# Editing a minibinder against a CENP-V/GFA domain-containing protein

The target was a CENP-V/GFA domain-containing protein.

Target sequence: MADNNFEKHVFKKDRYSKARGGNSCFLNIFCSSCKSHVALYQKDGPGALIRMYLDRIFAPSNLADLQYKGGSKKNLPNLQCKNCHALIGNPMVYELENRLAFRLVPGAFIKKNSDGMYPPLKS

Starting binder sequence: HPPPLSPEEEALYRQALREYREFLARADPSRSREDIKEEFLQYFHARYLSEYSEASLDRVMNRFWREQ

Modelled complex:
């Protein structure tokens, strides 16, 4: 317990969160095929989870760092489950805000509320 | 407050309501309404993305979320 490498993240507060009312939540995203953890994600505002913006992926670090890899979707891989390789999402540009994102494949993922901890704690 | 929908977007909203009634009738009644609504909107977005702009879909879906 005392020497764990867990991190508790805090919400990003910026123009994107404010544009959606300032009510953000953390989600754990899981592969629906194999149930492996895919990402810790901040969702800004209400509504259905359609896209995951790269600047809102907090973990794992290889996904969270994609926002720094350049400004073109051509440089982004598909989002795939690390365990079973199922397709979770495709790169896109959200033109209204000029943000890179993954457009999620309906049915390919499960979301559960999170307190912002990574790695996710055992229930 | 949100801008009004265009006539094309209003027609799409009415289409969403029709499809949702059928989707809801087939849904597992043990599931929460919010989960069913989210699953429907994920399907709806994927179905109409080739025909409408992302902006139009978002406006219609945001209204749907608020009103349904």
């Amino acid at each position: 317990m005392a020497d764990n490498n867990f991190e508790k993240h805090v919400f990003k507060k910026d123009r994107y969160s404010k544009a959606r009312g300032g009510n953000s939540c953390f989600l754990n995203i899981f592969c629906s095929s194999c149930k492996s953890h895919v990402a810790l994600y901040q969702k800004d505002g209400p509504g259905a989870l359609i896209r995951m913006y790269l600047d809102r992926i907090f973990a794992p670090s290889n996904l969270a760092d994609l926002q720094y890899k350049g400004g073109s979707k051509k440089n982004l891989p598909n989002l795939q489950c690390k365990n079973c390789h199922a397709l979770i999402g495709n790169p896109m540009v959200y033109e209204l805000e000029n943000r890179l994102a993954f457009r999620l494949v309906p049915g390919a993922f499960i979301k559960k509320n999170s307190d912002g901890m990574y790695p996710p704690l055992k229930s | 407050h949100p801008p009004p929908l265009s006539p094309e977007e209003e027609a799409l909203y009415r289409q969403a309501l029709r499809e949702y009634r059928e989707f809801l009738a087939r849904a597992d009644p043990s599931r929460s309404r919010e989960d069913i609504k989210e699953e429907f909107l994920q399907y709806f977005h994927a179905r109409y993305l080739s025909e409408y702009s992302e902006a139009s879909l978002d406006r219609v879906m945001n209204r749907f979320w608020r009103e349904q």

All structures and outcomes here were computed, so each verdict rested on a prediction rather than a measurement.

## Trial 1: E38D + Q42Y

The E38D + Q42Y variant was predicted to be far less able to bind the target than the starting design, which remained the incumbent. On binder helix 2, E38 had lain against target A48 and K111, forming a salt bridge with K111. Binder E38 and Q42 had both hydrogen-bonded to the backbone of target L49, and Q42 had also touched target P106. The variant could not be placed reliably on the target, and this trial alone could not separate the two edits.

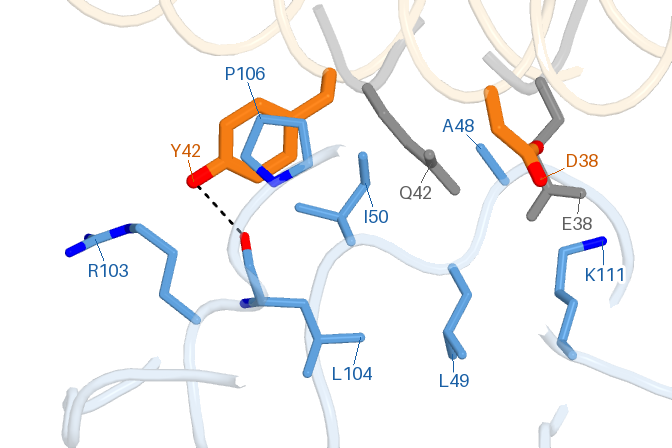
E38D + Q42Y, with old side chains in gray, new ones in orange and target residues, including A48, L49, P106 and K111, in blue. Here and below, any dashes link polar atoms that lie close in one sampled model; the discussion ignores those that don't recur across predictions.

## Trial 2: L41Y + D58K

For L41Y + D58K, the computed strength of binding shrank sharply, and both edits were dropped. Binder L41, on helix 2, had rested on target A48, while D58, on helix 3, had formed a salt bridge with target R51 and a hydrogen bond with target Y94. No dependable bound structure emerged. Lysine may have been repelled by the arginine, or tyrosine may have been too bulky for the leucine's place.

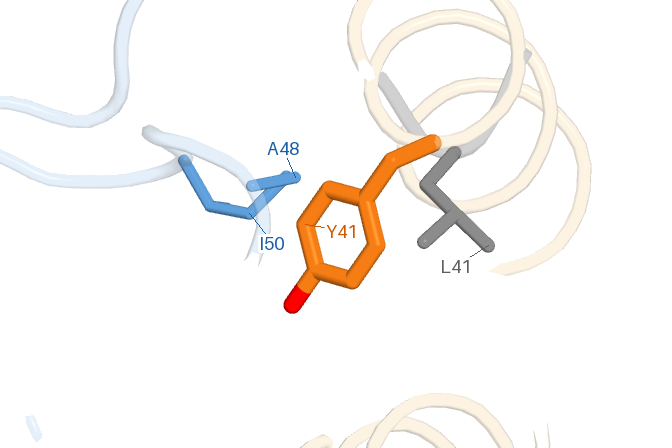
L41Y laid onto the earlier design's pose, beside target A48 and I50.

## Trial 3: E54W

The E54W variant was expected to bind much more weakly than the incumbent and was discarded. E54, on binder helix 3, had made salt bridges with target R51 and R103 and leaned on target Y94. The tryptophan's contacts were uncertain because the whole binder's placement was. This single edit suggested that a large neutral ring could not replace a carboxylate shared between positively charged arginines.

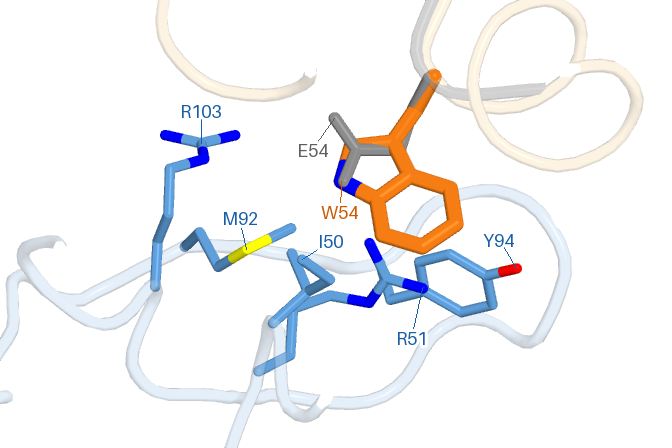
E54W superimposed on the earlier design's pose, with target R51, Y94 and R103.

## Trial 4: E38D

With E38D, predicted binding improved, and the variant became the incumbent. Aspartate, one methylene shorter but equally charged, kept the contacts with target A48 and K111, including the salt bridge, and the hydrogen bond to the target L49 backbone. The difference appeared at binder Q42, which moved its hydrogen bond from the backbone of target L49 to that of G107 and came to rest on target F109.

The shorter acid may have let helix 2 settle more favorably. The result also pointed to Q42Y as the damaging edit in trial 1, since nothing else distinguished the two variants.

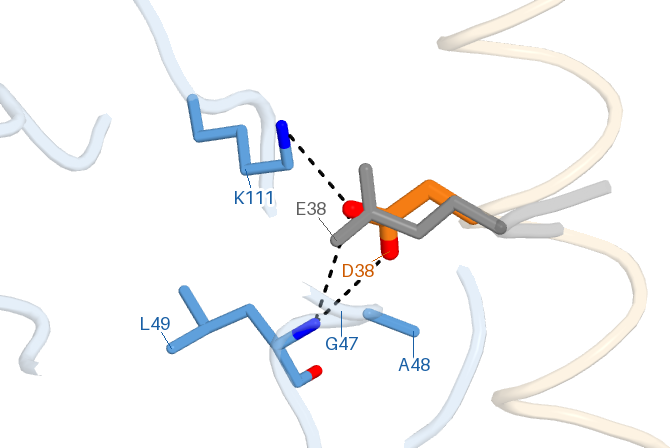
E38D among target G47, A48, L49 and K111.

## Trial 5: D58E + W65H

D58E + W65H made the binder's modelled hold on the target far looser, so the incumbent stayed. Binder D58 had engaged target R51 and Y94, and W65, further along helix 3, had covered target loop residues P46, G47 and A48. The variant had no trustworthy bound arrangement. A longer acid might have misaligned the polar contacts, and histidine offered less nonpolar surface than tryptophan, but neither effect was isolated.

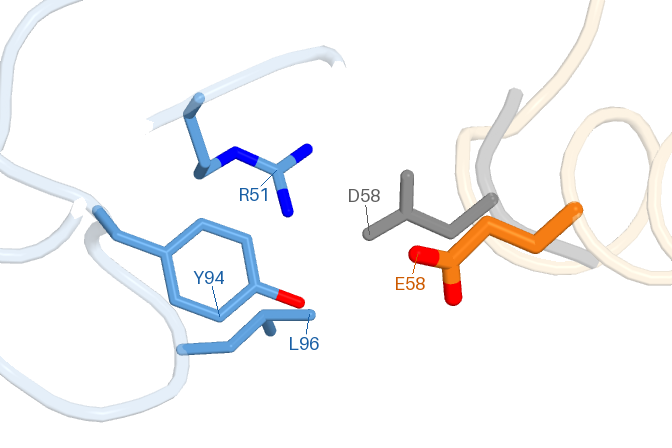
D58E near target R51, Y94 and L96.

## Trial 6: A55F

A55F made essentially no difference to predicted complex formation and was not kept. On binder helix 3, alanine and phenylalanine both touched target L96. The larger side chain found no new partner, which suggested that this position had room for a ring but little use for one.

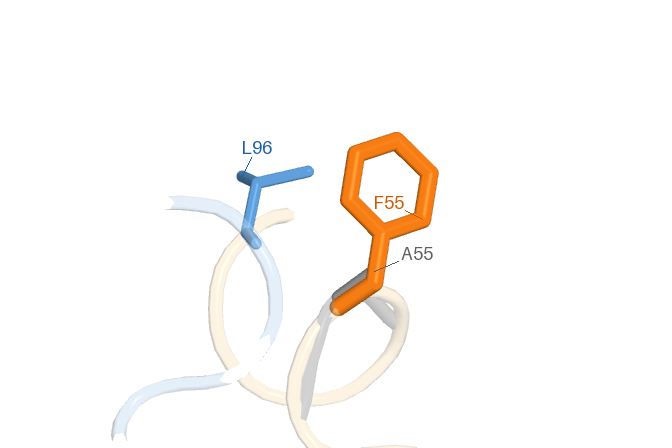
A55F beside target L96.

## Trial 7: Y43S + D58S

Y43S + D58S was predicted to leave the binder much less able to bind, and the pair was rejected. Y43, on binder helix 2, had lain against target P106, which serine only grazed. Binder S58 had no lasting contact in place of the salt bridge to target R51 and the hydrogen bond to Y94. Binder L49 also lost touch with target R103. Serine seemed too small to replace either residue, although each edit's share of the loss was unknown.

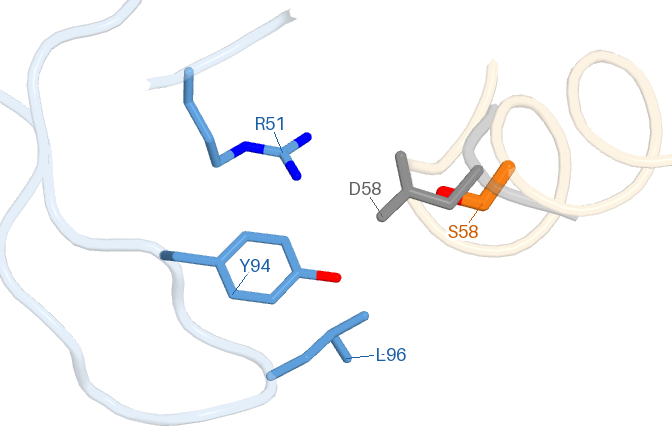
D58S with target R51, Y94 and L96.

## Trial 8: L41I + E54L

For L41I + E54L, computed binding strength fell steeply, leaving the incumbent in place. Binder L41 had touched target A48, and binder E54 had paired with target R51 and R103; the variant's contacts could not be established. Leucine could form no salt bridges, so the loss was consistent with trial 3, though the different branching of isoleucine might have contributed.

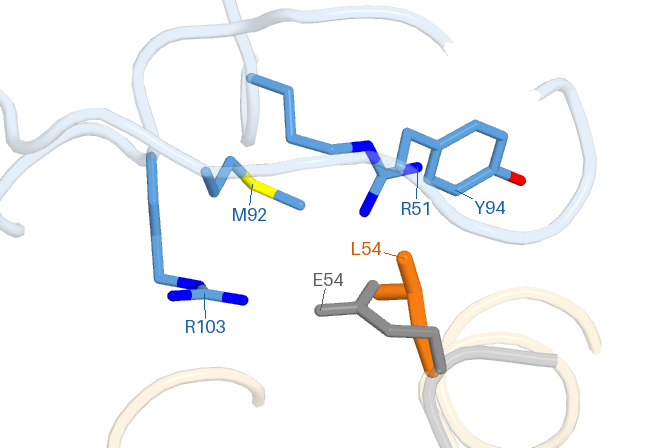
E54L laid onto the earlier design's pose, near target R51, M92, Y94 and R103.

## Trial 9: M61Q + N62L

The M61Q + N62L variant was expected to bind more strongly than the incumbent and replaced it, with E38D carried along. On binder helix 3, M61 had only brushed target I50, whereas Q61 hydrogen-bonded to the backbone of target A48. Binder N62 had lacked a steady partner, whereas L62 sat against target P46. Binder Y43 also gained contact with target G107.

Both edits plausibly suited the target loop, offering an amide to its backbone and a nonpolar side chain to its proline ring. Because they arrived together, neither could take the credit alone.

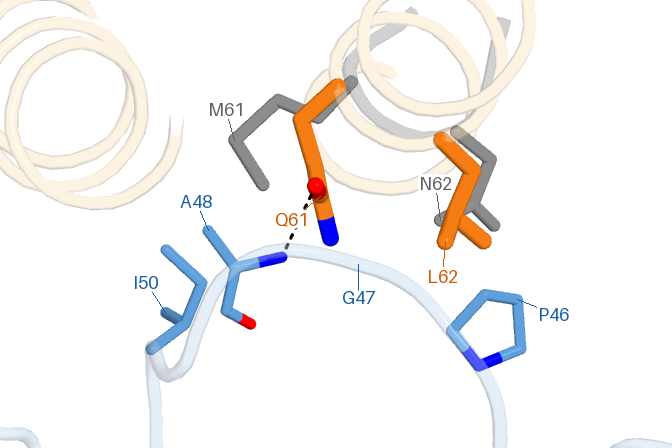
M61Q + N62L alongside target P46, G47, A48 and I50.

## Trial 10: D38W

With D38W, predicted binding deteriorated greatly relative to the new incumbent, and aspartate was retained. Binder D38 had touched target A48, paired with K111 and hydrogen-bonded to the target L49 backbone. The variant could not be positioned with confidence. Tryptophan probably both removed the lysine's charge partner and crowded a site suited to a small acid.

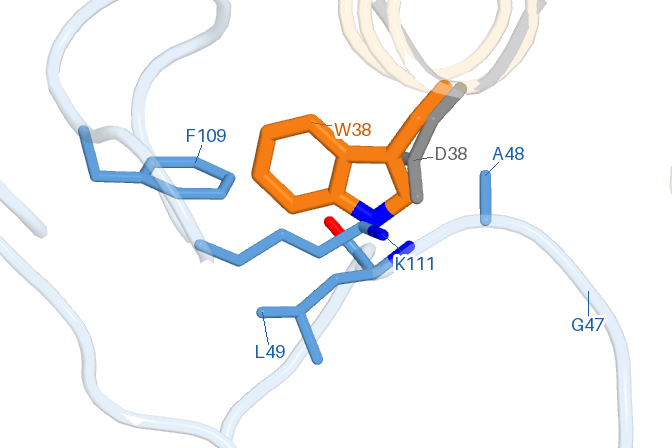
D38W superimposed on the earlier design's pose, with target A48, L49, F109 and K111.

## Trial 11: L41V

L41V loosened the binder's modelled hold and was not adopted. Both leucine and valine rested on target A48, so the contacts alone did not explain the result. The shorter, beta-branched valine may have filled the space less well or been less favorable within binder helix 2.

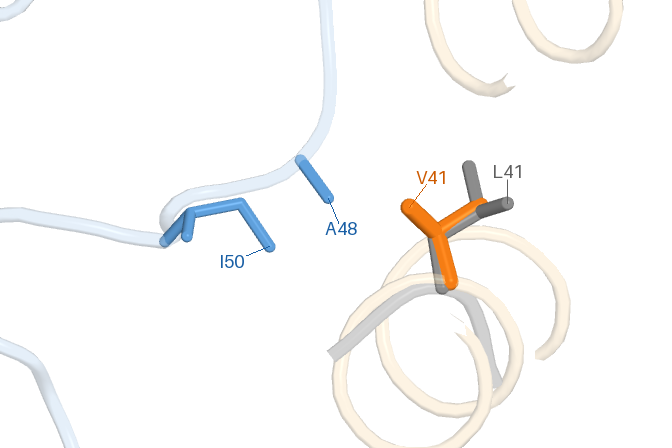
L41V next to target A48 and I50.

## Trial 12: H45W + E54N

H45W + E54N brought a large loss in predicted complex formation and was set aside. H45, on binder helix 2, had lain against target I50, while binder E54 had contacted target Y94 and bridged R51 and R103. No reliable complex was obtained. Asparagine was polar but shorter and uncharged, so lost salt bridges were a likely cause, although crowding by the tryptophan could not be excluded.

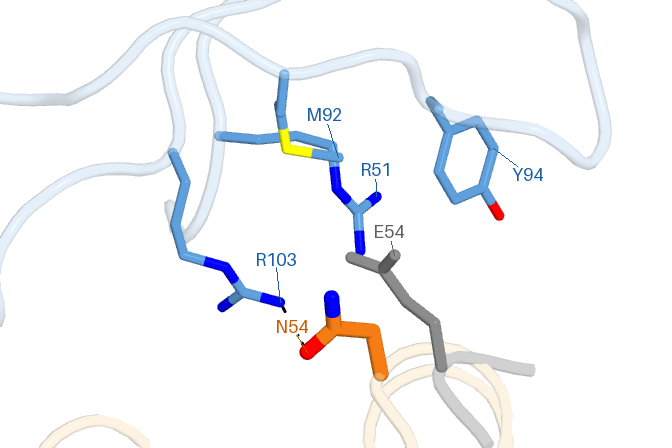
E54N among target R51, M92, Y94 and R103.

## Trial 13: L62Q

L62Q was predicted to leave the binder about as able to bind as before, and the incumbent kept its leucine. Where binder L62 had pressed against target P46, glutamine hydrogen-bonded to the backbone of that same proline. One interaction apparently compensated for the other, so the position did not seem to require a hydrophobic residue.

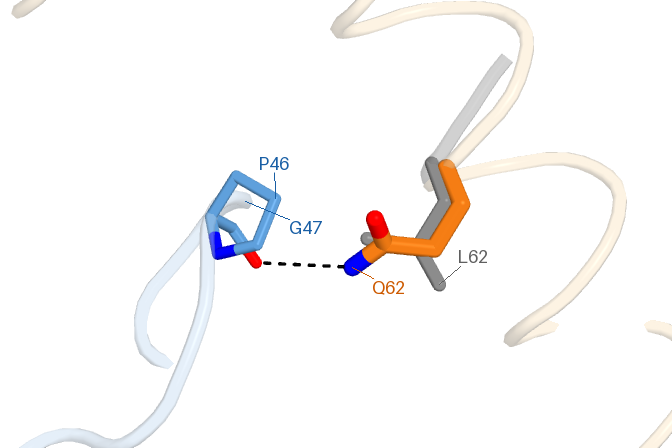
L62Q beside target P46 and G47.

## Trial 14: L62Y

For L62Y, the computed strength of binding declined, and the edit was dropped. The binder's tyrosine lay against target G47, whereas leucine had met P46. Together with trial 13, this suggested that medium-sized leucine or glutamine could engage the proline, while a large, rigid ring was pushed to a less useful spot.

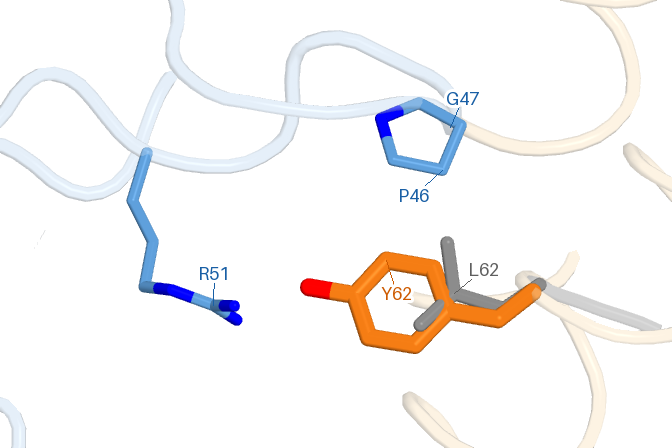
L62Y near target P46, G47 and R51.

## Trial 15: A46K + E54Y

The A46K + E54Y variant was expected to show far weaker binding than the incumbent and was discarded. A46, on binder helix 2, had sat against target P106, and binder E54 had paired with target R51 and R103. The variant's placement was too uncertain to assign contacts. Tyrosine again removed the negative charge, and lysine may have fitted poorly against the proline; either could have done harm.

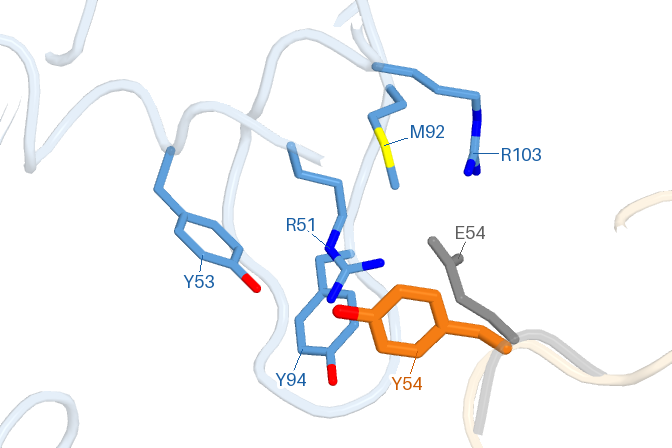
E54Y laid onto the earlier design's pose, with target R51, Y53, Y94 and R103.

## Trial 16: W65M

W65M left the modelled hold on the target much looser, so tryptophan stayed. Binder W65 had spanned target P46, G47 and A48, but methionine reached only G47. A broad, flat ring seemed well matched to this loop, where glycine's lack of a side chain allowed a close approach. This single edit also made W65H a plausible contributor to the loss in trial 5.

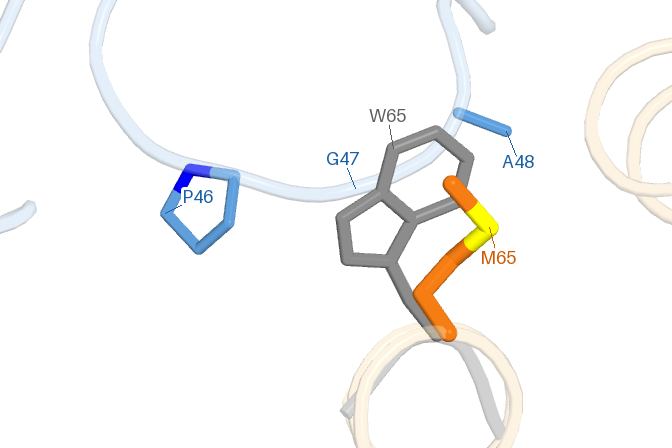
W65M with target P46, G47 and A48.

## Trial 17: D38E + E54R

With D38E + E54R, predicted binding deteriorated severely, and the incumbent stood. Binder D38 had paired with target K111, and binder E54 with target R51 and R103; the variant yielded no credible bound structure. D38E undid a favorable edit, but glutamate had made the same contacts in the starting design. The likelier main cause was therefore E54R, which put a positive charge where the target's arginines had met an acid.

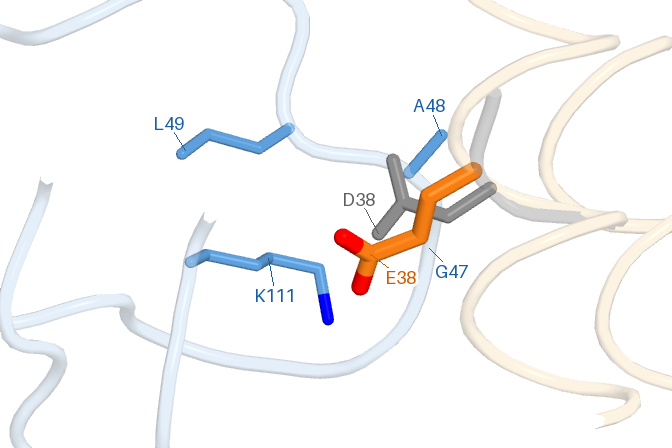
D38E superimposed on the earlier design's pose, among target G47, A48, L49 and K111.

## The final design and what the target favored

The best design was that of trial 9, carrying E38D + M61Q + N62L. It was predicted to bind far better than the starting design, and its interface was modelled with confidence.

Final binder sequence: HPPPLSPEEEALYRQALREYREFLARADPSRSREDIKDEFLQYFHARYLSEYSEASLDRVQLRFWREQ

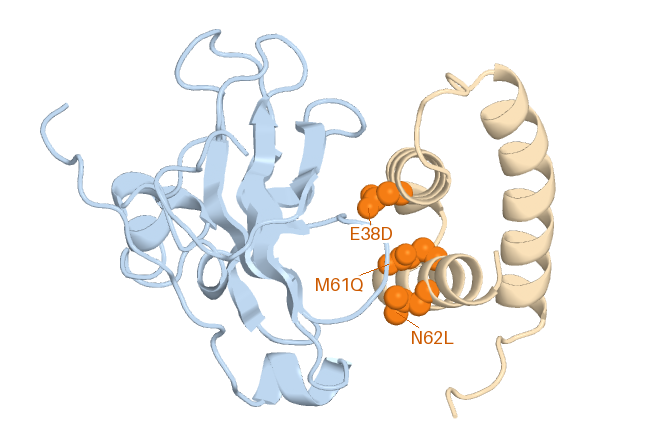
The whole final complex, with the target in pale blue, the binder in pale orange and the side chains changed by E38D + M61Q + N62L as orange spheres.

The predictions favored binder acids facing the target's basic residues: D38 at K111, E54 at R51 and R103, and D58 at R51 and the neighboring Y94. Position 38 did better with aspartate than with glutamate. Every variant that replaced E54 or D58 fared far worse, although only E54W tested such a replacement alone.

Against the target loop from P46 to A48, the predictions favored the binder's broad W65 ring and leucine over valine at position 41. They also favored Q61 in combination with leucine or glutamine at 62. Binder Q42, Y43 and A46 met target P106, with Q42 and Y43 supplying hydrogen bonds to that loop's backbone, while binder H45 and L49 rested on target I50 and R103.

The changes to avoid, according to the predictions, were removing or reversing the acidic charges, placing bulky aromatics at binder positions 38, 42, 54 or 62, and shrinking L41 or W65. Added bulk at position 55 was tolerated but brought no predicted gain.